# Mutating a minibinder against NADH-quinone oxidoreductase subunit C

The surface covered by this 76-residue helical minibinder consisted of several beta strands, their adjoining loops and a neighboring helix, with a mix of nonpolar, polar and charged side chains. It belonged to NADH-quinone oxidoreductase subunit C from a Candidatus Bathyarchaeota archaeon.

Target sequence: MIEVLNSLRDLLGSDLFDFYRDRYGRYYLLTKAERILDVVGLIVKFDGRFIALSANDLGSLGFELIYHFDFSGFGEPHVVSIKVRVSRENPVIKSIVNIVEAANWAEREIMELMGVKFEGHPDPRRLFLPYAWPKEEVA

Starting binder sequence: MSEDRERRRRDAVGRIYLDELREIIEQARAGGDPRHHIAALRRMRRKQNEAANPELIRQFRAALDELEDLIRRASS

Co-folded model of the target and the binder:
Amino acid sequence: MIEVLNSLRDLLGSDLFDFYRDRYGRYYLLTKAERILDVVGLIVKFDGRFIALSANDLGSLGFELIYHFDFSGFGEPHVVSIKVRVSRENPVIKSIVNIVEAANWAEREIMELMGVKFEGHPDPRRLFLPYAWPKEEVA
Amino acid sequence: MSEDRERRRRDAVGRIYLDELREIIEQARAGGDPRHHIAALRRMRRKQNEAANPELIRQFRAALDELEDLIRRASS
């Protein structure tokens, strides 16, 4: 656990805006949305397992996404939670699904319910003409 | 045993969601507009049975009902 936390601190440097531990032993850090792939990549290298993605509407402050990872190799669940914020004007972040397939459903759900765009999310939509389900007209 | 580990995982997730929900409620009571939390409420309702611990499920559902009530009052 200490190794992954030190590595995250070194990776992020001044992009680490907040870092704390709650009363249940969960670690939280706040960083830039643009760093999410760097962070998730490092967490997976340390065998962190994705367990949940939370999304909160912060009103004028935009949206907050919280990526929760479990490091159960320490004898009990140890959670590290990554907070990032996106603006309401440009609510876009890179999808983590290429690193963590388990996040697929959560990203789709948040995109549907809150309008946050996950760049690079696998979208199985296919346009084939003529078919029973045209969404956008093509020539 | 993998069943015990899965129960612990489910309860860890459930407690995370409960803590976040309580923070939303606290913000609403401190003068925030709870109506922008409608999407979060919808999503958390889908997860109201995520935990394995019945008491945690009960607390989560009670918190969801409280947030829904705050939204309803702000919308009237």

All structures and outcomes were computed rather than measured, with each effect judged by comparing predicted interfaces. Every variant added one mutation to the best design so far and was compared with that design.

## Glu20 to Asn

Glu20, on the binder's first helix, formed hydrogen bonds with the target's Ser54 and His68. Changing it to Asn brought a large predicted loss.

The variant could not be placed on the target with confidence, so its contacts were unknown. Asn is shorter than Glu and uncharged, and it may have been unable to hold both partners.

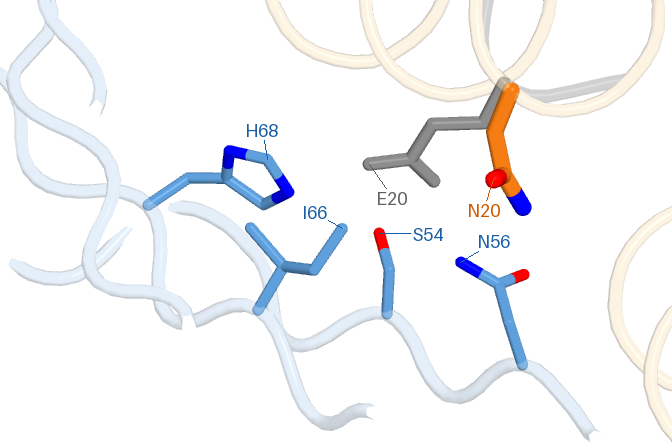
Glu20 to Asn, overlaid on the earlier pose, with the old side chain in gray, the new one in orange and target residues Ser54, Asn56, Ile66 and His68 in blue. These views use one predicted model apiece and draw its polar contacts as dashes; the discussion ignores those that don't recur across predictions.

## Arg43 to Met

On the binder's second helix, Arg43 hydrogen-bonded to the backbone of the target's Leu53, formed a salt bridge with Glu109 and lay against Ile110 and Leu113. Met in its place was predicted to be harmless but offered no gain, so Arg stayed.

The binder shifted, and Met43 met the target's Ala55, Leu113 and Met114. Binder Ile24 reached target Asn56, and binder Arg46 paired with target Glu112. These additions may have offset the lost polar bonds.

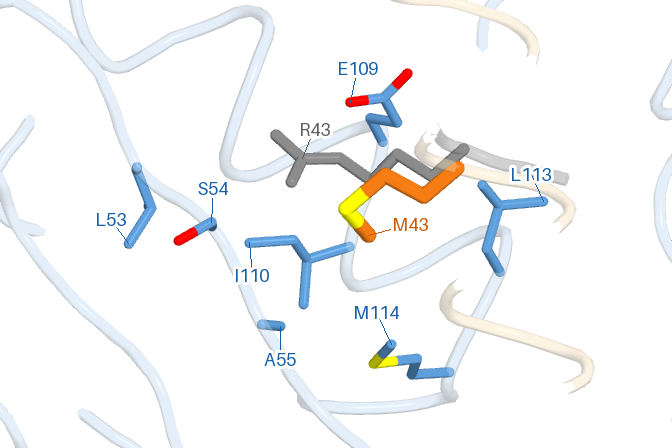
Arg43 to Met, with target residues including Leu53, Ala55, Glu109, Leu113 and Met114.

## Tyr17 to Phe

Tyr17, on the first helix, rested against the target's Ala52. Mutation to Phe, which removes only the hydroxyl, was predicted to stabilize the complex and was carried forward.

The ring now touched Ser54 as well as Ala52. Farther along, binder Arg5 and Arg9 met target Phe74, with Arg9 leaving Ile51. A hydroxyl without a partner is costly to bury, so a plain ring probably suited this strand better.

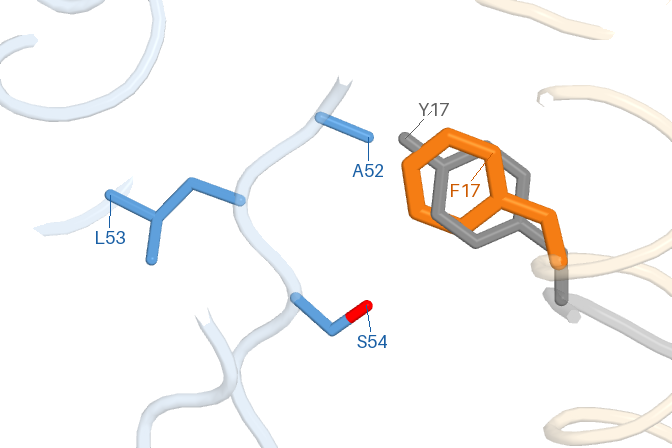
Tyr17 to Phe beside target residues Ala52, Leu53 and Ser54.

## Asp69 to Arg

Asp69 sat on the binder's third helix and had no consistent contact with the target. Reversing its charge with Arg was predicted to be very harmful.

Arg69 found no partner either, yet the binder moved. Its Phe17 lost target Ser54, its His36 lost a bond to Asp57 and its Ala39 left Met114, while its Arg43 gained a bond to the Ala55 backbone. No contact at position 69 explained the result.

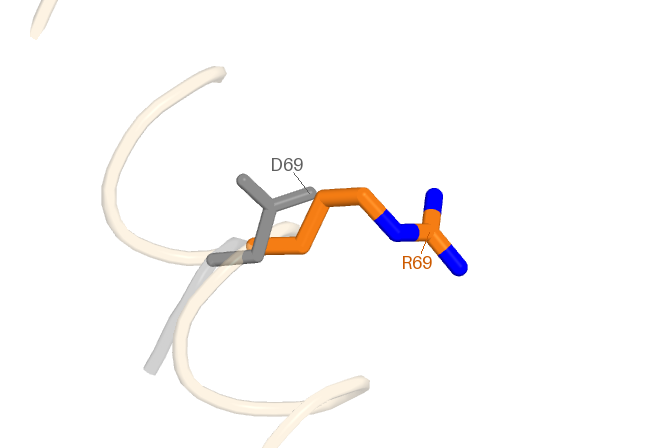
Asp69 to Arg, with no target residue near enough to show.

## Arg43 to Met alongside Phe17

In the design carrying Phe17, Arg43 still bonded to the target's Leu53 backbone and Glu109, and touched Ile110 and Leu113. Here, replacing it with Met gave a predicted loss.

In a shifted pose, Met43 lay against target Ser54, Ala55, Glu109 and Leu113. Binder Gln27 gained a hydrogen bond to Asn56, but Phe17 left Ser54, Asp19 left Tyr24 and His36 lost its bond to Asp57. The rearrangement apparently compensated less well this time, a reminder that a mutation's effect can depend on the rest of the sequence.

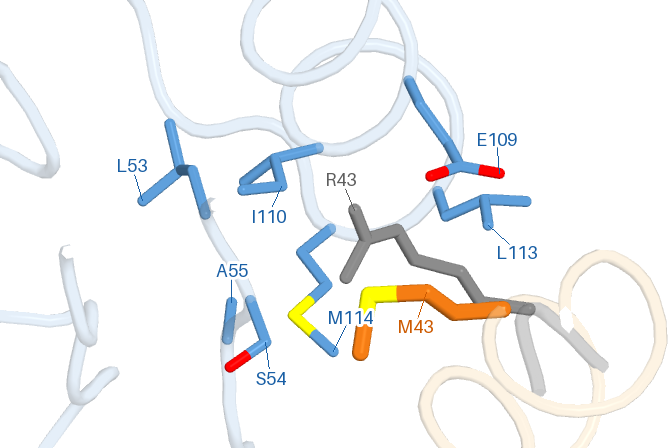
Arg43 to Met, with target residues including Ser54, Ala55, Glu109 and Leu113.

## Ala39 to Glu

Ala39, on the second helix, touched the target's Met114. Glu at this position was predicted to destabilize the complex severely.

No reliable pose emerged. A likely reason is that a larger, charged side chain fitted poorly where a methyl group had met a nonpolar surface.

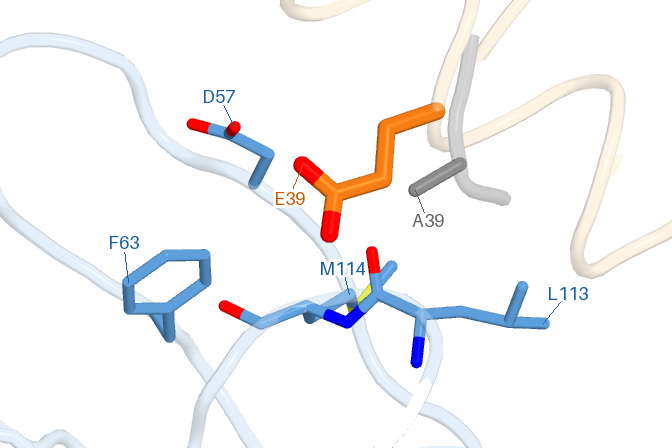
Ala39 to Glu, overlaid on the earlier pose, with target residues Asp57, Phe63, Leu113 and Met114.

## Ile16 to Lys

Ile16, on the first helix, nestled against the target's Arg26 and His68. A large predicted loss followed its mutation to Lys.

The binder's placement again became uncertain. Lys would have traded branched, nonpolar packing for a positive charge close to Arg26, and either change could have been costly.

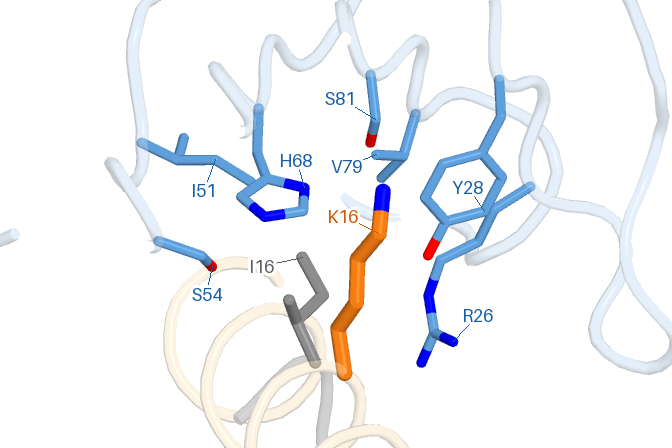
Ile16 to Lys, overlaid on the earlier pose, with target residues including Arg26, Ile51 and His68.

## Glu6 to Trp

Glu6, near the start of the first helix, had no lasting partner on the target. Substituting Trp was predicted to be strongly harmful.

Trp6 made no stable contact either. Binder Arg43 gained a bond to the target's Ala55 backbone, but Ile16 left Arg26, Phe17 left Ser54 and His36 lost its bond to Asp57. The contacts did not reveal why these distant changes occurred.

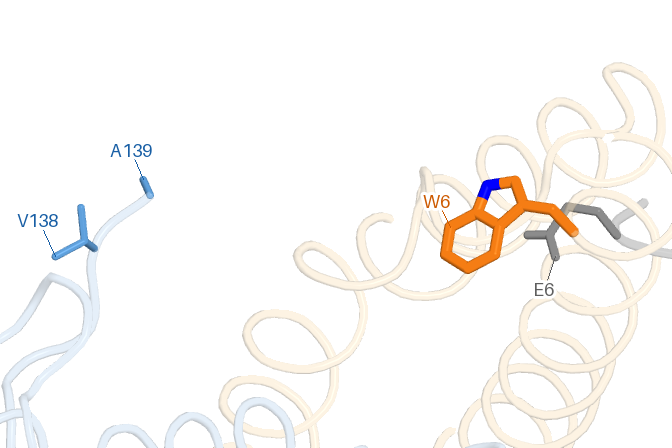
Glu6 to Trp, with target residues Val138 and Ala139.

## Arg43 to Lys

Binder Arg43 linked the target's Leu53 backbone to Glu109, Ile110 and Leu113 on the target's helix. Mutation to Lys, which is also positive, produced a large predicted loss.

Lys43 touched those three helix residues but formed neither the backbone hydrogen bond nor the salt bridge. Binder Arg9 also left Phe74, and Phe17 left Ser54. Arg's broad guanidinium group can serve two partners at once. Lys seemingly could not, and it lacked the new packing that may have cushioned the change to Met.

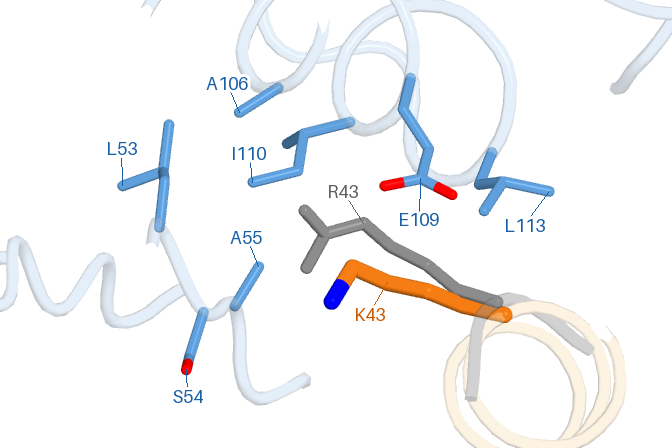
Arg43 to Lys, with target residues including Leu53, Glu109, Ile110 and Leu113.

## Arg5 to Tyr

Arg5, on the first helix, touched the target's Phe74 and sat near the like charge of Arg49. Exchanging it for Tyr was predicted to destabilize the complex greatly.

Tyr5 hydrogen-bonded to target Asp70 and contacted Ser72, Gly75, Glu76 and Pro77. The binder shifted and gained further contacts near its N-terminus, while its Arg9, Phe17 and Asp19 lost Phe74, Ser54 and Tyr24, respectively. The new contacts at one end may have drawn the helix out of a better position.

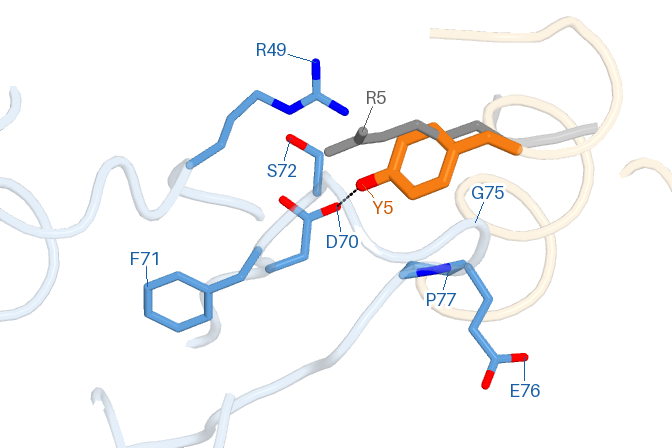
Arg5 to Tyr, with the old binder overlaid on the new pose and target residues including Arg49, Asp70, Ser72 and Pro77.

## His36 to Leu

His36, on the second helix, hydrogen-bonded to the backbone of the target's Asp57 and leaned on that residue and Leu58. Leu was predicted to be helpful here, and the variant with Phe17 and Leu36 became the best design so far.

Leu36 touched only target Gly59. The contacts alone did not account for the gain, though a nonpolar side chain that favors helices may have been worth more than a hydrogen bond at the interface edge.

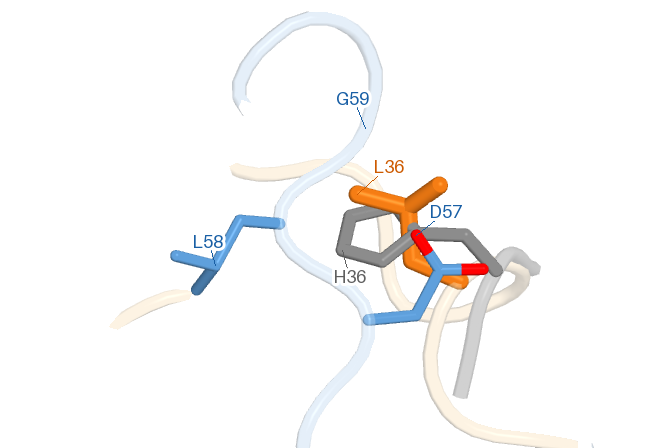
His36 to Leu beside target residues Asp57, Leu58 and Gly59.

## Glu20 to Gln

Binder Glu20 still held the target's Ser54 and His68 through hydrogen bonds. Changing it to Gln, of similar length but neutral, gave a predicted loss.

Gln20 bonded instead to target Asn56 and the Ala55 backbone, and binder Phe17 lost Ser54. With both amides faring worse than Glu, the site appeared to prefer a carboxylate, a strong hydrogen bond acceptor.

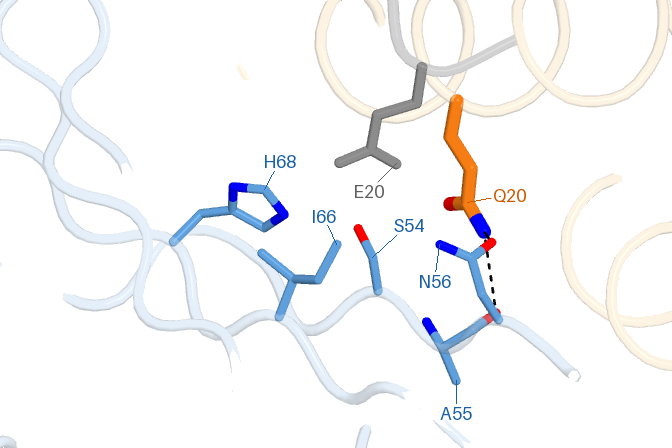
Glu20 to Gln, with target residues including Ser54, Ala55, Asn56 and His68.

## Leu36 to Asn

Binder Leu36 lay against the target's Gly59. Asn, a polar residue of roughly similar shape, was predicted to be very harmful in its place.

Asn36 touched target Asp57 instead, without restoring the hydrogen bond that His had made. Since Leu outdid both polar residues, nonpolar character or helix stability probably mattered here.

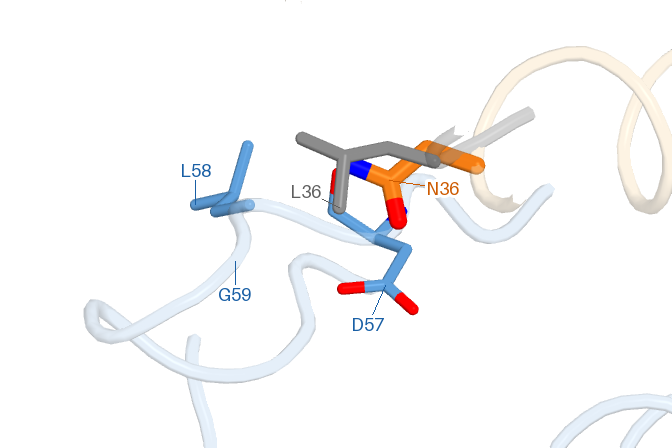
Leu36 to Asn beside target residues Asp57, Leu58 and Gly59.

## Val13 to Ala

Val13, on the first helix, pressed against the target's Ile51 and Ala52. Trimming it to Ala yielded a predicted gain, and the mutation was kept with Phe17 and Leu36.

Ala13 only grazed those two residues. However, binder Arg9 gained a hydrogen bond to the Ile51 backbone, and binder Glu23 formed a salt bridge with target Arg23, although Leu36 lost Gly59. Less bulk may have let the first helix settle more favorably along the strands.

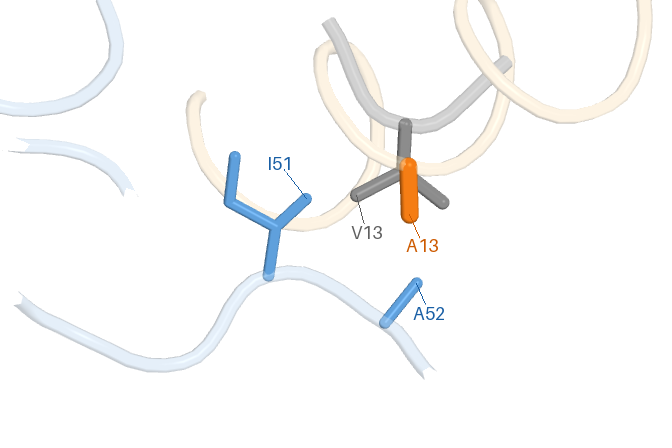
Val13 to Ala opposite target residues Ile51 and Ala52.

## Glu23 to Asp

The binder's Glu23, on the first helix, paired with the target's Arg23 while lying near the negative Asp22. Shortening it to Asp was predicted to be harmless but no better, so Glu was retained.

Asp23 kept the salt bridge and was no longer close to target Asp22. Either acid seemed adequate, suggesting that the nearby like charge had cost little.

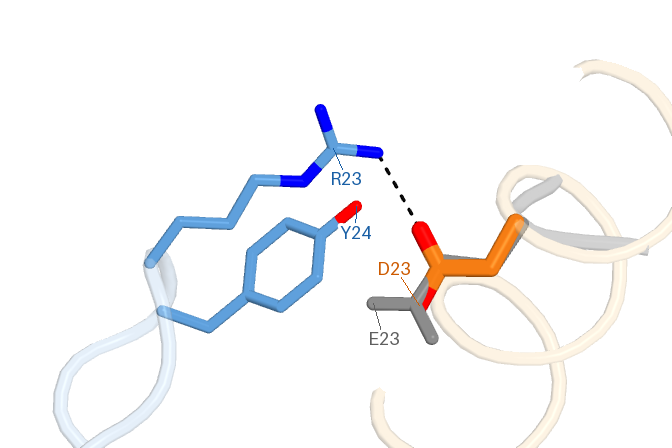
Binder Glu23 to Asp, with target residues Arg23 and Tyr24.

## Ala13 to Phe

Binder Ala13 made only light contact with the target's Ile51 and Ala52. Enlarging it to Phe led to a large predicted loss.

Phe13 packed against both residues, and binder Leu36 and Ala39 gained contacts with Asp57 and Leu113. But binder Arg9 lost its bond to Ile51 and approached the positive Arg49, while Arg5 and Arg8 left target Phe74. The ring probably acted as a wedge, consistent with Ala having outdone Val.

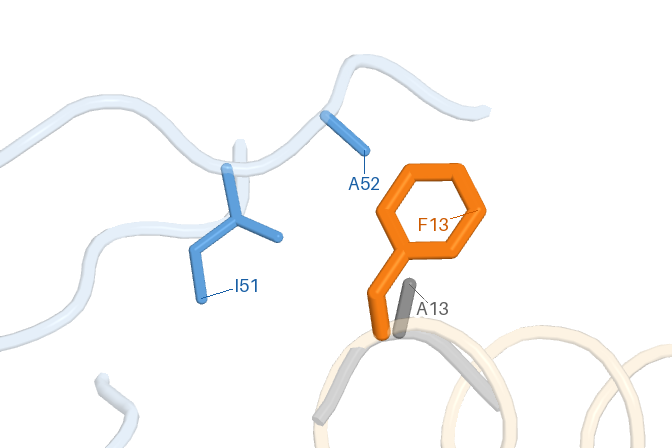
Ala13 to Phe opposite target residues Ile51 and Ala52.

## The resulting design

The best design overall combined Tyr17 to Phe, His36 to Leu and Val13 to Ala. It showed a large predicted gain over the start, and its interface was modelled with confidence.

Final binder sequence: MSEDRERRRRDAAGRIFLDELREIIEQARAGGDPRLHIAALRRMRRKQNEAANPELIRQFRAALDELEDLIRRASS

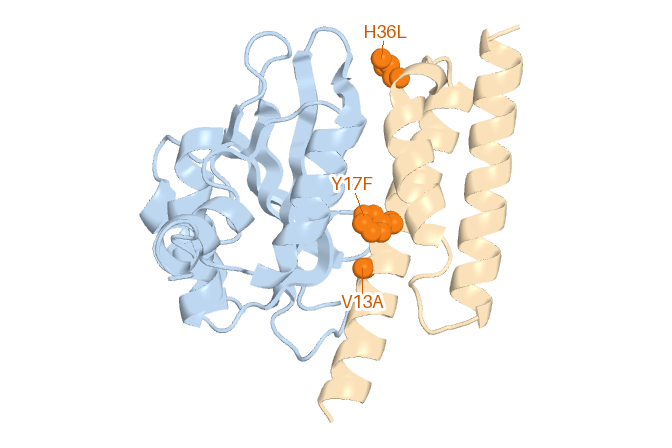
The whole final complex, with the target in pale blue, the binder in pale orange and the mutated side chains Ala13, Phe17 and Leu36 as orange spheres.

## What this target wants from a binder

Along the binder's first helix, the predictions favored a small side chain at position 13, nonpolar Ile16 against the target's Arg26, Ile51 and His68, and Phe17 over Ala52. They preferred Glu at position 20 for hydrogen bonds to Ser54 and His68. At one end of this patch, binder Arg5, Arg8, Arg9 and Ala12 gathered around target Phe74. At the other, binder Asp19 paired with target Arg26, and binder Glu23 and Glu26 with target Arg23. Either acid served at binder position 23.

On the second helix, the predictions favored Leu at 36, although it had no steady contact in the final model, and small Ala39 against target Met114. They also favored Arg43, which joined the target's Leu53 backbone to Glu109. Binder Arg46 and Lys47 added salt bridges to Glu112 and Glu109, respectively.

The predictions argued against bulk at binder position 13, Lys at 16 or 43, amides at 20, Asn at 36 and Glu at 39, while Met at 43 was at best neutral. They also disfavored Tyr5 despite its added contacts, and Trp6 and Arg69 even though neither position steadily touched the target.